# Nanobody mutations against a bacterial SnoaL-like protein

One leucine of the target sits on a strand where it offers both a greasy side chain and a backbone free to form hydrogen bonds. Helices and short loops complete the site around it. The target is a bacterial SnoaL-like domain-containing protein, and the binder is a nanobody.

Target sequence: MAAKEVIMAYVEALGKGDVPTAFSYFSEEVQWHQPGNNQFSGLKKGADEIGKMISSMMEVSKGTFALTPNGNLMGNGNLVAMPLRFSGTIDDRKMDMSGIDLFQVEAGKITEIWLFSEDQEAEDTFWGK

Starting nanobody: EVQLVESGGGLVQPGGSLRLSCAASRITSKVFAMYWVRQAPGKGLEWVSEISLLMPWIKYPDSVKGRFTISRDNAKNTLYLQMNSLRPEDTAVYYCAARGMWGRVSDDPNDLDYRGQGTLVTVSS

The two are predicted to dock like this:
Amino acid sequence: MAAKEVIMAYVEALGKGDVPTAFSYFSEEVQWHQPGNNQFSGLKKGADEIGKMISSMMEVSKGTFALTPNGNLMGNGNLVAMPLRFSGTIDDRKMDMSGIDLFQVEAGKITEIWLFSEDQEAEDTFWGK
Amino acid sequence: EVQLVESGGGLVQPGGSLRLSCAASRITSKVFAMYWVRQAPGKGLEWVSEISLLMPWIKYPDSVKGRFTISRDNAKNTLYLQMNSLRPEDTAVYYCAARGMWGRVSDDPNDLDYRGQGTLVTVSS
Repeated sequence: MAAKEVIMAYVEALGKGDVPTAFSYFSEEVQWHQPGNNQFSGLKKGADEIGKMISSMMEVSKGTFALTPNGNLMGNGNLVAMPLRFSGTIDDRKMDMSGIDLFQVEAGKITEIWLFSEDQEAEDTFWGK
Repeated sequence: EVQLVESGGGLVQPGGSLRLSCAASRITSKVFAMYWVRQAPGKGLEWVSEISLLMPWIKYPDSVKGRFTISRDNAKNTLYLQMNSLRPEDTAVYYCAARGMWGRVSDDPNDLDYRGQGTLVTVSS
């Protein structure tokens, strides 16, 4: 499977809210890099840590955290960039910004992901410490 | 635990409309997609609509596309199904259902992690 096809399938599953299928595209050693300096920042290793991060984001945002694809997937060899928009509300704080997930694909599996956030200071303030 | 409680079913004439509601509780951080599924008399479960709670994606099968609308009120944790232009073949028990993060990898509506008790919709003259 080409790298873009793997990410298309991952995004389709995630878009359906079918997290088990989406996570089936992760390698066992998958690494997810959250940017910035907030409670979620840093390296997440494996589907379990990534899933716990997502669950916590939903919990602290009381279910308002949301992701939307914001453009076409862009490929370069085994790398795929996905433009996205993400938003949420925590108490009186609101976040609504663009970003990019950069995926590395090897042997039909996602091995590494980096999120790039449009406004890192706003995101850090939104998630807090 | 996750609880899903449907309401709004009843008897309606062909061409009529109904709005189903699903009151959901304890779904935050556990449920990432919600669904309406239905079971007509003597038939298996059939997908009616789905909505992702993480990515705002909505999907309908051809049998209801253009007639049914799924929506959600996040403040009330309530899922709705607006059913317009109802037909006799829409007669079924309608279930609200949900999929968790760690559920089975499956496209089978019988494999959904959570399902309510259902509400009966009867479309007849």

All structures and outcomes here are computed predictions, not measurements. Numbering runs sequentially along each chain, without an antibody scheme, and the target leucine is L67. The nanobody reaches the site through its loops CDR1, CDR2 and CDR3. Each round mutates the running best and is compared with it.

## Round 1: T to I at position 28, G to S at position 103

Binder T28 in CDR1 rests against target K62, while G103 in CDR3 grazes target P20. The double mutant is predicted to bind far better and becomes the running best. I28 reaches target M58, E59 and K62, whereas S103 still only skims P20. The binder's framework also gains contact with target G63 and T64. Added hydrophobic packing is a plausible reason, but this round cannot separate the mutations.

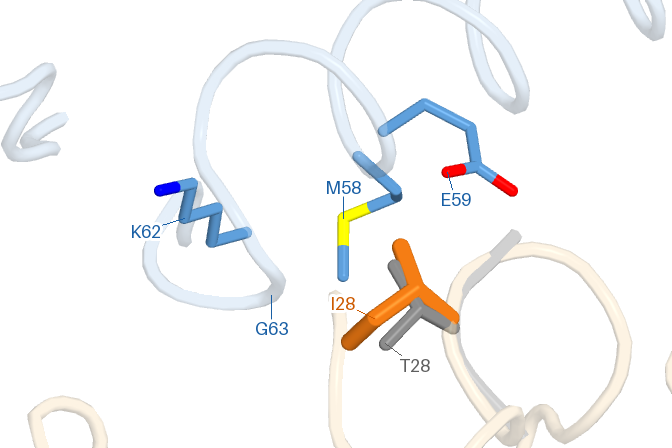
T to I at position 28, with the old side chain gray, the new one orange and target M58, E59, K62 and G63 blue. These views use one predicted model apiece and draw its polar contacts as dashes; the text counts only contacts that most of the models share.

## Round 2: S to M at position 29, V to N at position 105

Binder S29 touches target S55 and hydrogen bonds to E59, and binder V105 lies against target D18. The predicted effect is strongly negative. No reliable binding arrangement emerges. Losing the serine hydroxyl may matter, although either mutation could be responsible.

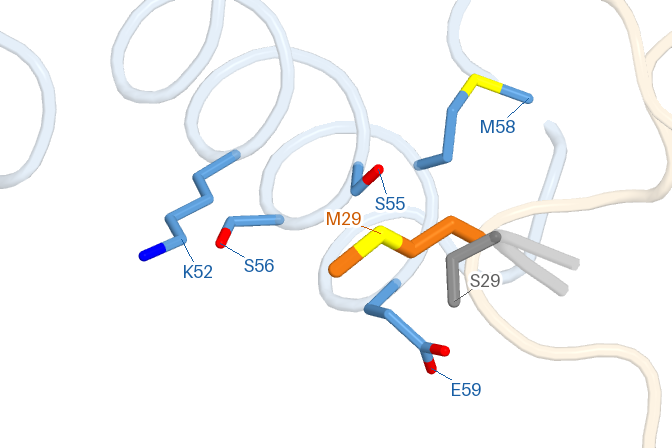
S to M at position 29, overlaid on the earlier pose near target S55, M58 and E59.

## Round 3: F to R at position 32, Y to R at position 35

In CDR1, F32 covers target L14, G17 and V19, and Y35 brushes target K16. This variant is expected to be a much weaker binder. Its placement on the target is uncertain, but the added positive charges may sit poorly near K16 and its hydrophobic neighbours.

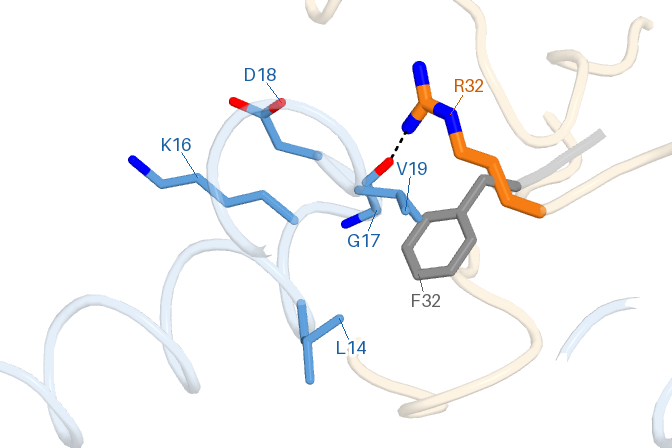
F to R at position 32, beside target L14, K16, G17, D18 and V19.

## Round 4: Y to F at position 35, P to L at position 56

Both original residues make light contact, binder Y35 with target K16 and binder P56 with target A66 and L67. Together the mutations are predicted to impair binding. F35 has no lasting partner, L56 leans on A66, and CDR1 loses some packing against the target helix bearing M58. Removing the hydroxyl or proline's backbone restraint could account for the cost.

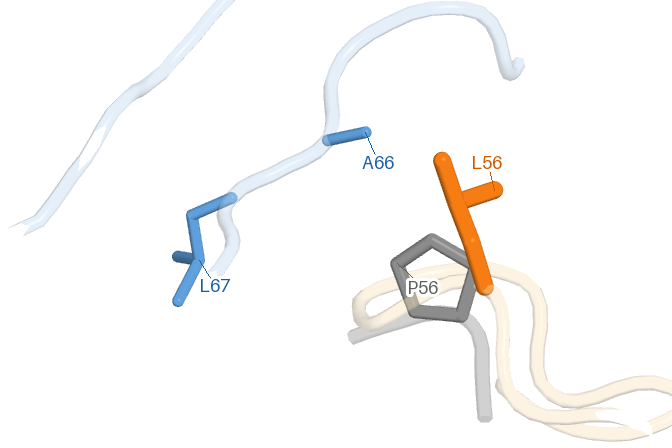
P to L at position 56, next to target A66 and L67.

## Round 5: L to F at position 54

L54 in CDR2 nestles among target I54, M58, F65 and L67 and pairs its backbone with that of L67. Phenylalanine is predicted to bind far worse. It keeps the backbone bond and the contact with F65 and L67, but loses I54 and M58. The rigid ring probably fits this hydrophobic patch less well than branched leucine.

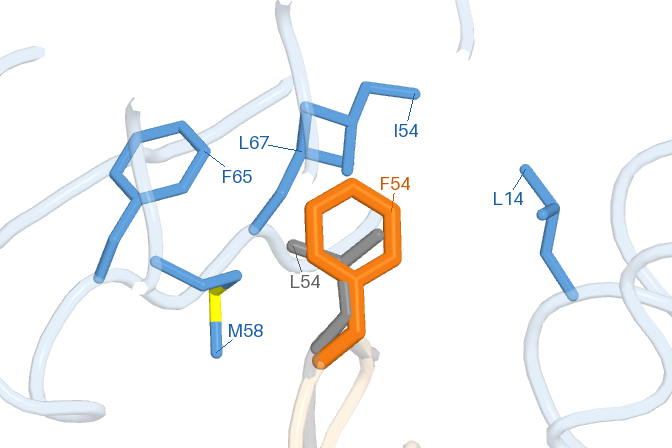
L to F at position 54, among target L14, I54, M58, F65 and L67.

## Round 6: L to Y at position 54, R to K at position 99

Binder L54 occupies that same patch, while R99 in CDR3 hydrogen bonds to the backbone of target K16 and G17. The pair is expected to hurt badly. With no dependable pose, the cause is open: tyrosine may share phenylalanine's poor fit, and lysine may fail to reproduce arginine's hydrogen bonds.

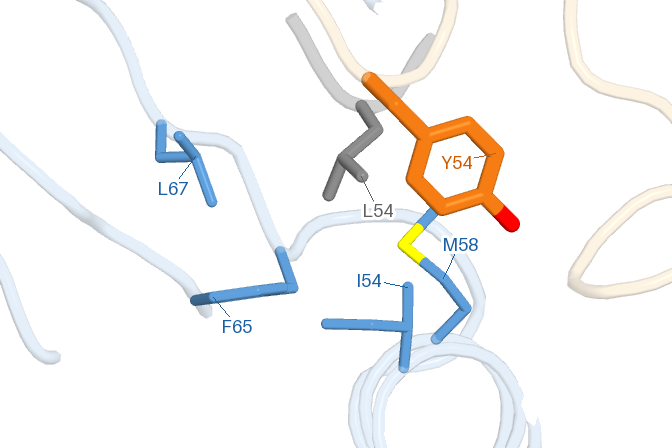
L to Y at position 54, overlaid on the earlier pose with target I54, M58, F65 and L67.

## Round 7: L to A at position 54

This mutation trims the binder side chain that meets target I54, M58, F65 and L67. Predicted binding is about unchanged, and the running best keeps leucine. The nanobody docks differently, with A54 touching target L14 and bonding to its backbone. The new arrangement may compensate for lost packing, so the tie does not show that leucine is idle.

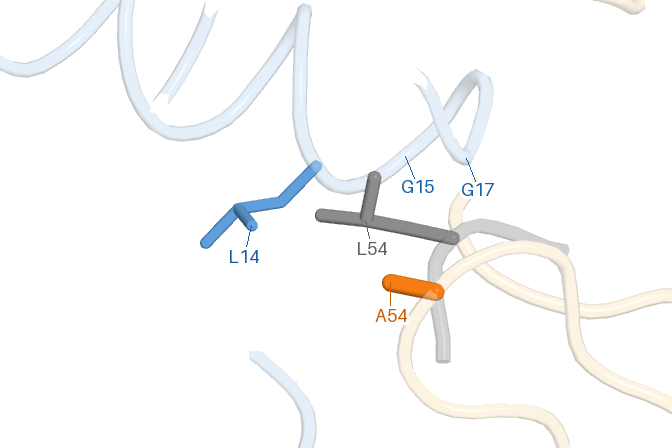
L to A at position 54, with the old binder overlaid on the new pose near target L14, G15 and G17.

## Round 8: M to R at position 101

M101 in CDR3 only just reaches target V19. With arginine, the design is predicted to bind worse. R101 forms a hydrogen bond to target S55, while binder S29 loses its packing there. The new bond may not repay the cost of confining a long, charged side chain.

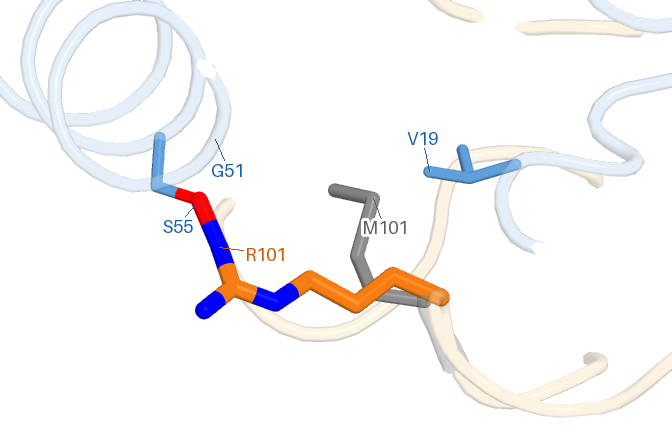
M to R at position 101, near target V19, G51 and S55.

## Round 9: I to T at position 28, F to S at position 32

Binder I28 lies across target M58, E59 and K62, and binder F32 across target L14, G17 and V19. The predicted effect is roughly neutral, so the running best stands. T28 gives up K62, while binder S32 and S52 both gain hydrogen bonds to the G17 backbone. Both mutations could be harmless, or their effects could cancel.

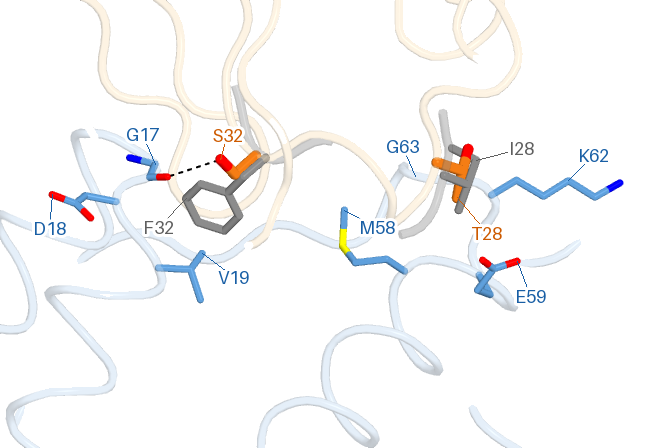
I to T at position 28 and F to S at position 32, with target G17, V19, M58, E59 and K62.

## Round 10: S to Y at position 29

Binder S29 sits against target S55 and E59, hydrogen bonding to the latter. Tyrosine is expected to hurt. Its ring meets target E59 and K62, but the hydrogen bond and the S55 contact disappear. A small polar residue seems better suited to this close approach to the helix.

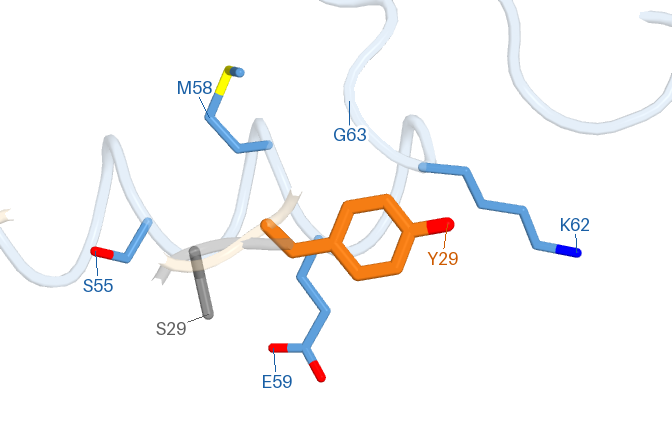
S to Y at position 29, alongside target S55, M58, E59 and K62.

## Round 11: M to F at position 55

M55 in CDR2 fits among target V11, L14, L67 and P69. The mutation is predicted to impair binding severely. No trustworthy pose remains to inspect, but flexible methionine probably follows a contour between helix and strand that a flat ring cannot.

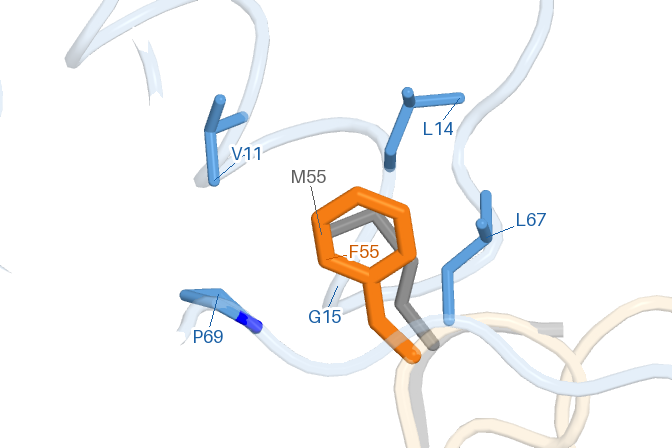
M to F at position 55, amid target V11, L14, G15, L67 and P69.

## Round 12: F to S at position 32

Binder F32, which covers target L14, G17 and V19, now changes alone. The variant is expected to be a stronger binder and becomes the running best. S32 sits against G17 and hydrogen bonds to its backbone, and binder M55 gains target G15, although I28 and S29 in CDR1 lose some helix contact. Glycine leaves its backbone accessible, which likely suits a small hydroxyl. Round 9 differs from this design only by threonine at position 28, so the predictions favor isoleucine there.

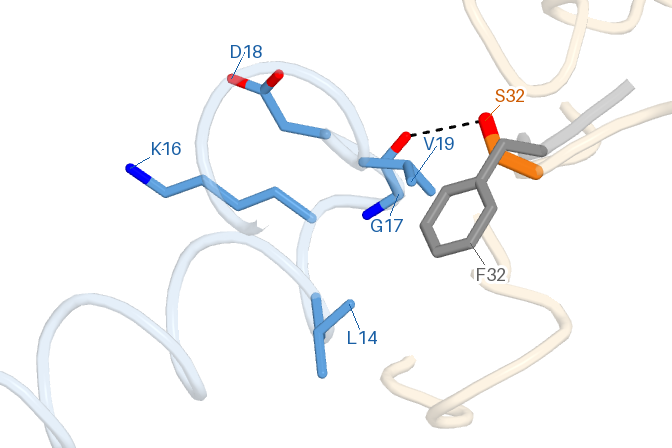
F to S at position 32, beside target L14, K16, G17, D18 and V19.

## Round 13: W to Y at position 57

W57 in CDR2 lies over target G15. The predicted effect of tyrosine is negative. Y57 still touches G15, and CDR1 even gains packing, so the contacts do not explain the result. Tryptophan's broader ring may simply cover more surface.

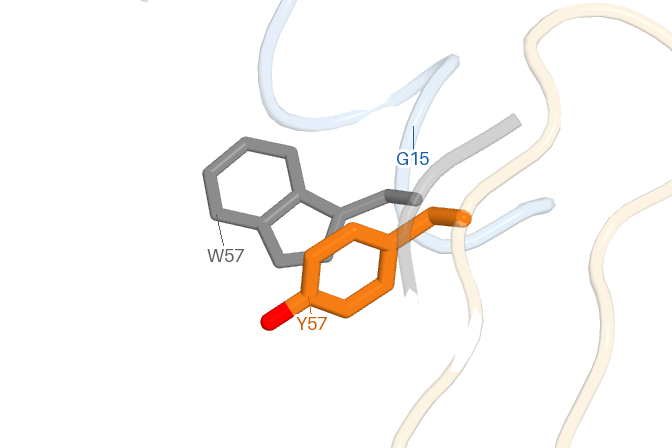
W to Y at position 57, against target G15.

## Round 14: S to I at position 103

Binder S103 makes only glancing contact with target P20. The isoleucine variant is predicted to bind far worse. It cannot be placed with confidence. Since glycine and serine are both accommodated, a bulky branched residue may crowd the interface or reshape CDR3.

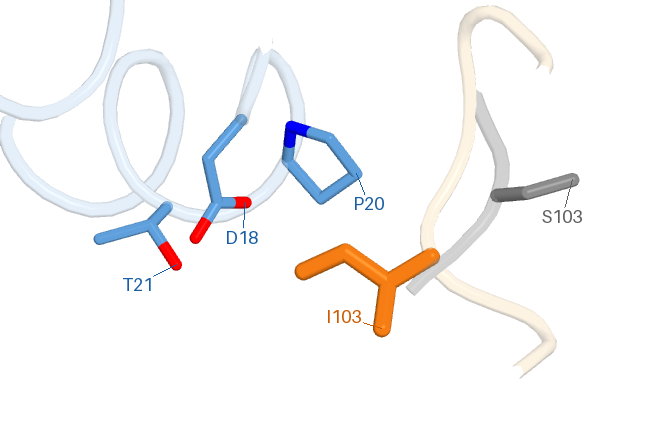
S to I at position 103, overlaid on the earlier pose near target D18, P20 and T21.

## Round 15: S to G at position 52

S52 in CDR2 hydrogen bonds to the backbone of target G15. Glycine is expected to make a weaker binder. G52 hardly reaches G15, and binder M55 and W102 lose target G15 and G51, respectively. The hydroxyl probably helps hold CDR2 against the end of the target helix.

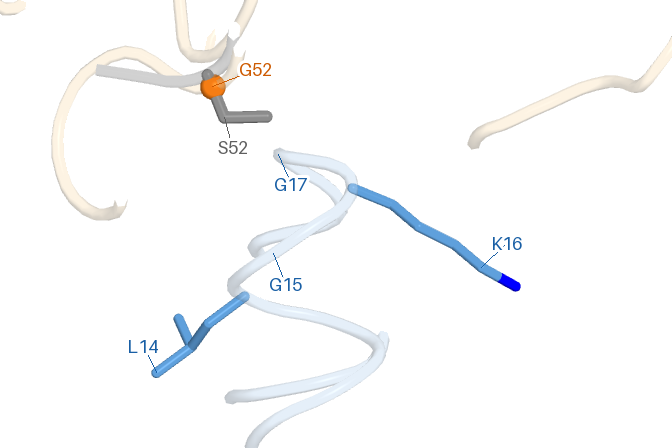
S to G at position 52, by target L14, G15, K16 and G17.

## Round 16: M to T at position 101

In the running best, binder M101 rests on target V19. Threonine is predicted to improve binding and is carried forward. T101 keeps V19, and binder I28 regains target M58, E59 and K62, although binder W102 loses target G51. A compact side chain may serve this contact better than long methionine or arginine, letting the nanobody settle against the helix.

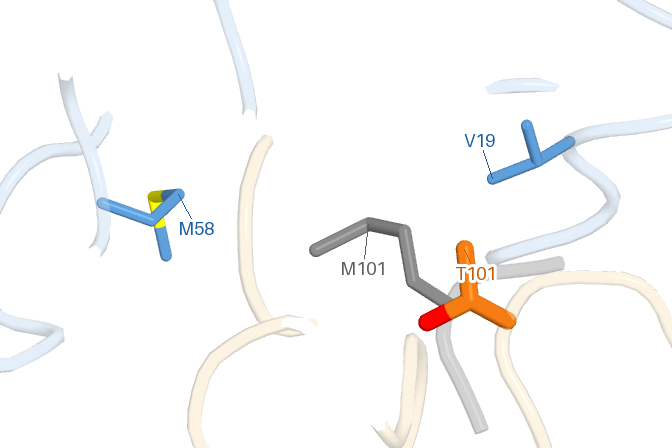
M to T at position 101, near target V19 and M58.

## The resulting design

The overall best is the round 16 design, which is predicted to bind far better than the start and has a confidently modelled interface. It carries T to I at position 28, F to S at position 32, M to T at position 101 and G to S at position 103.

Final nanobody: EVQLVESGGGLVQPGGSLRLSCAASRIISKVSAMYWVRQAPGKGLEWVSEISLLMPWIKYPDSVKGRFTISRDNAKNTLYLQMNSLRPEDTAVYYCAARGTWSRVSDDPNDLDYRGQGTLVTVSS

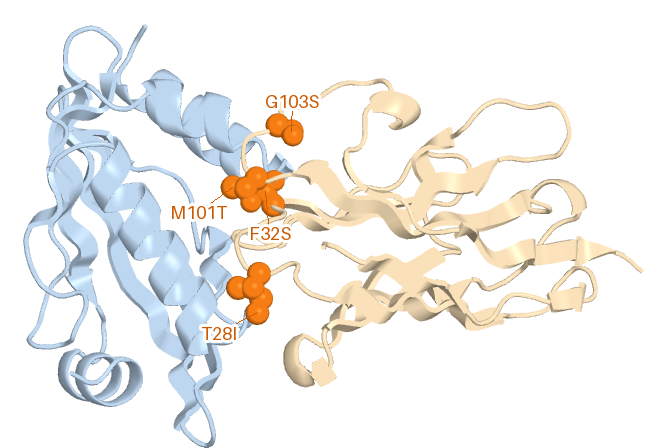
The whole final complex, with the target pale blue, the binder pale orange and the side chains that differ from the start as orange spheres.

## What this target wants from a binder

The predictions favor a closely fitted hydrophobic CDR2. Binder L54 pairs with the backbone of target L67, flexible M55 lies between target V11, L14, L67 and P69, and broad W57 covers target G15.

Around that core, they favor serines at binder positions 29, 32 and 52, which in the final model hydrogen bond to the target backbone at S55, G17 and L14. Isoleucine is preferred to threonine at position 28, against target M58, E59 and K62. In CDR3, compact T101 is preferred beside target V19. Binder W102 covers target V19, P20 and F23, though no round tests it.

The predictions argue against aromatic rings at binder positions 29, 54 and 55, arginine at 101, isoleucine at 103, glycine at 52 and the smaller tyrosine ring at 57. Overall, they favor side chains that match the local shape and reach exposed backbone over those that merely add bulk.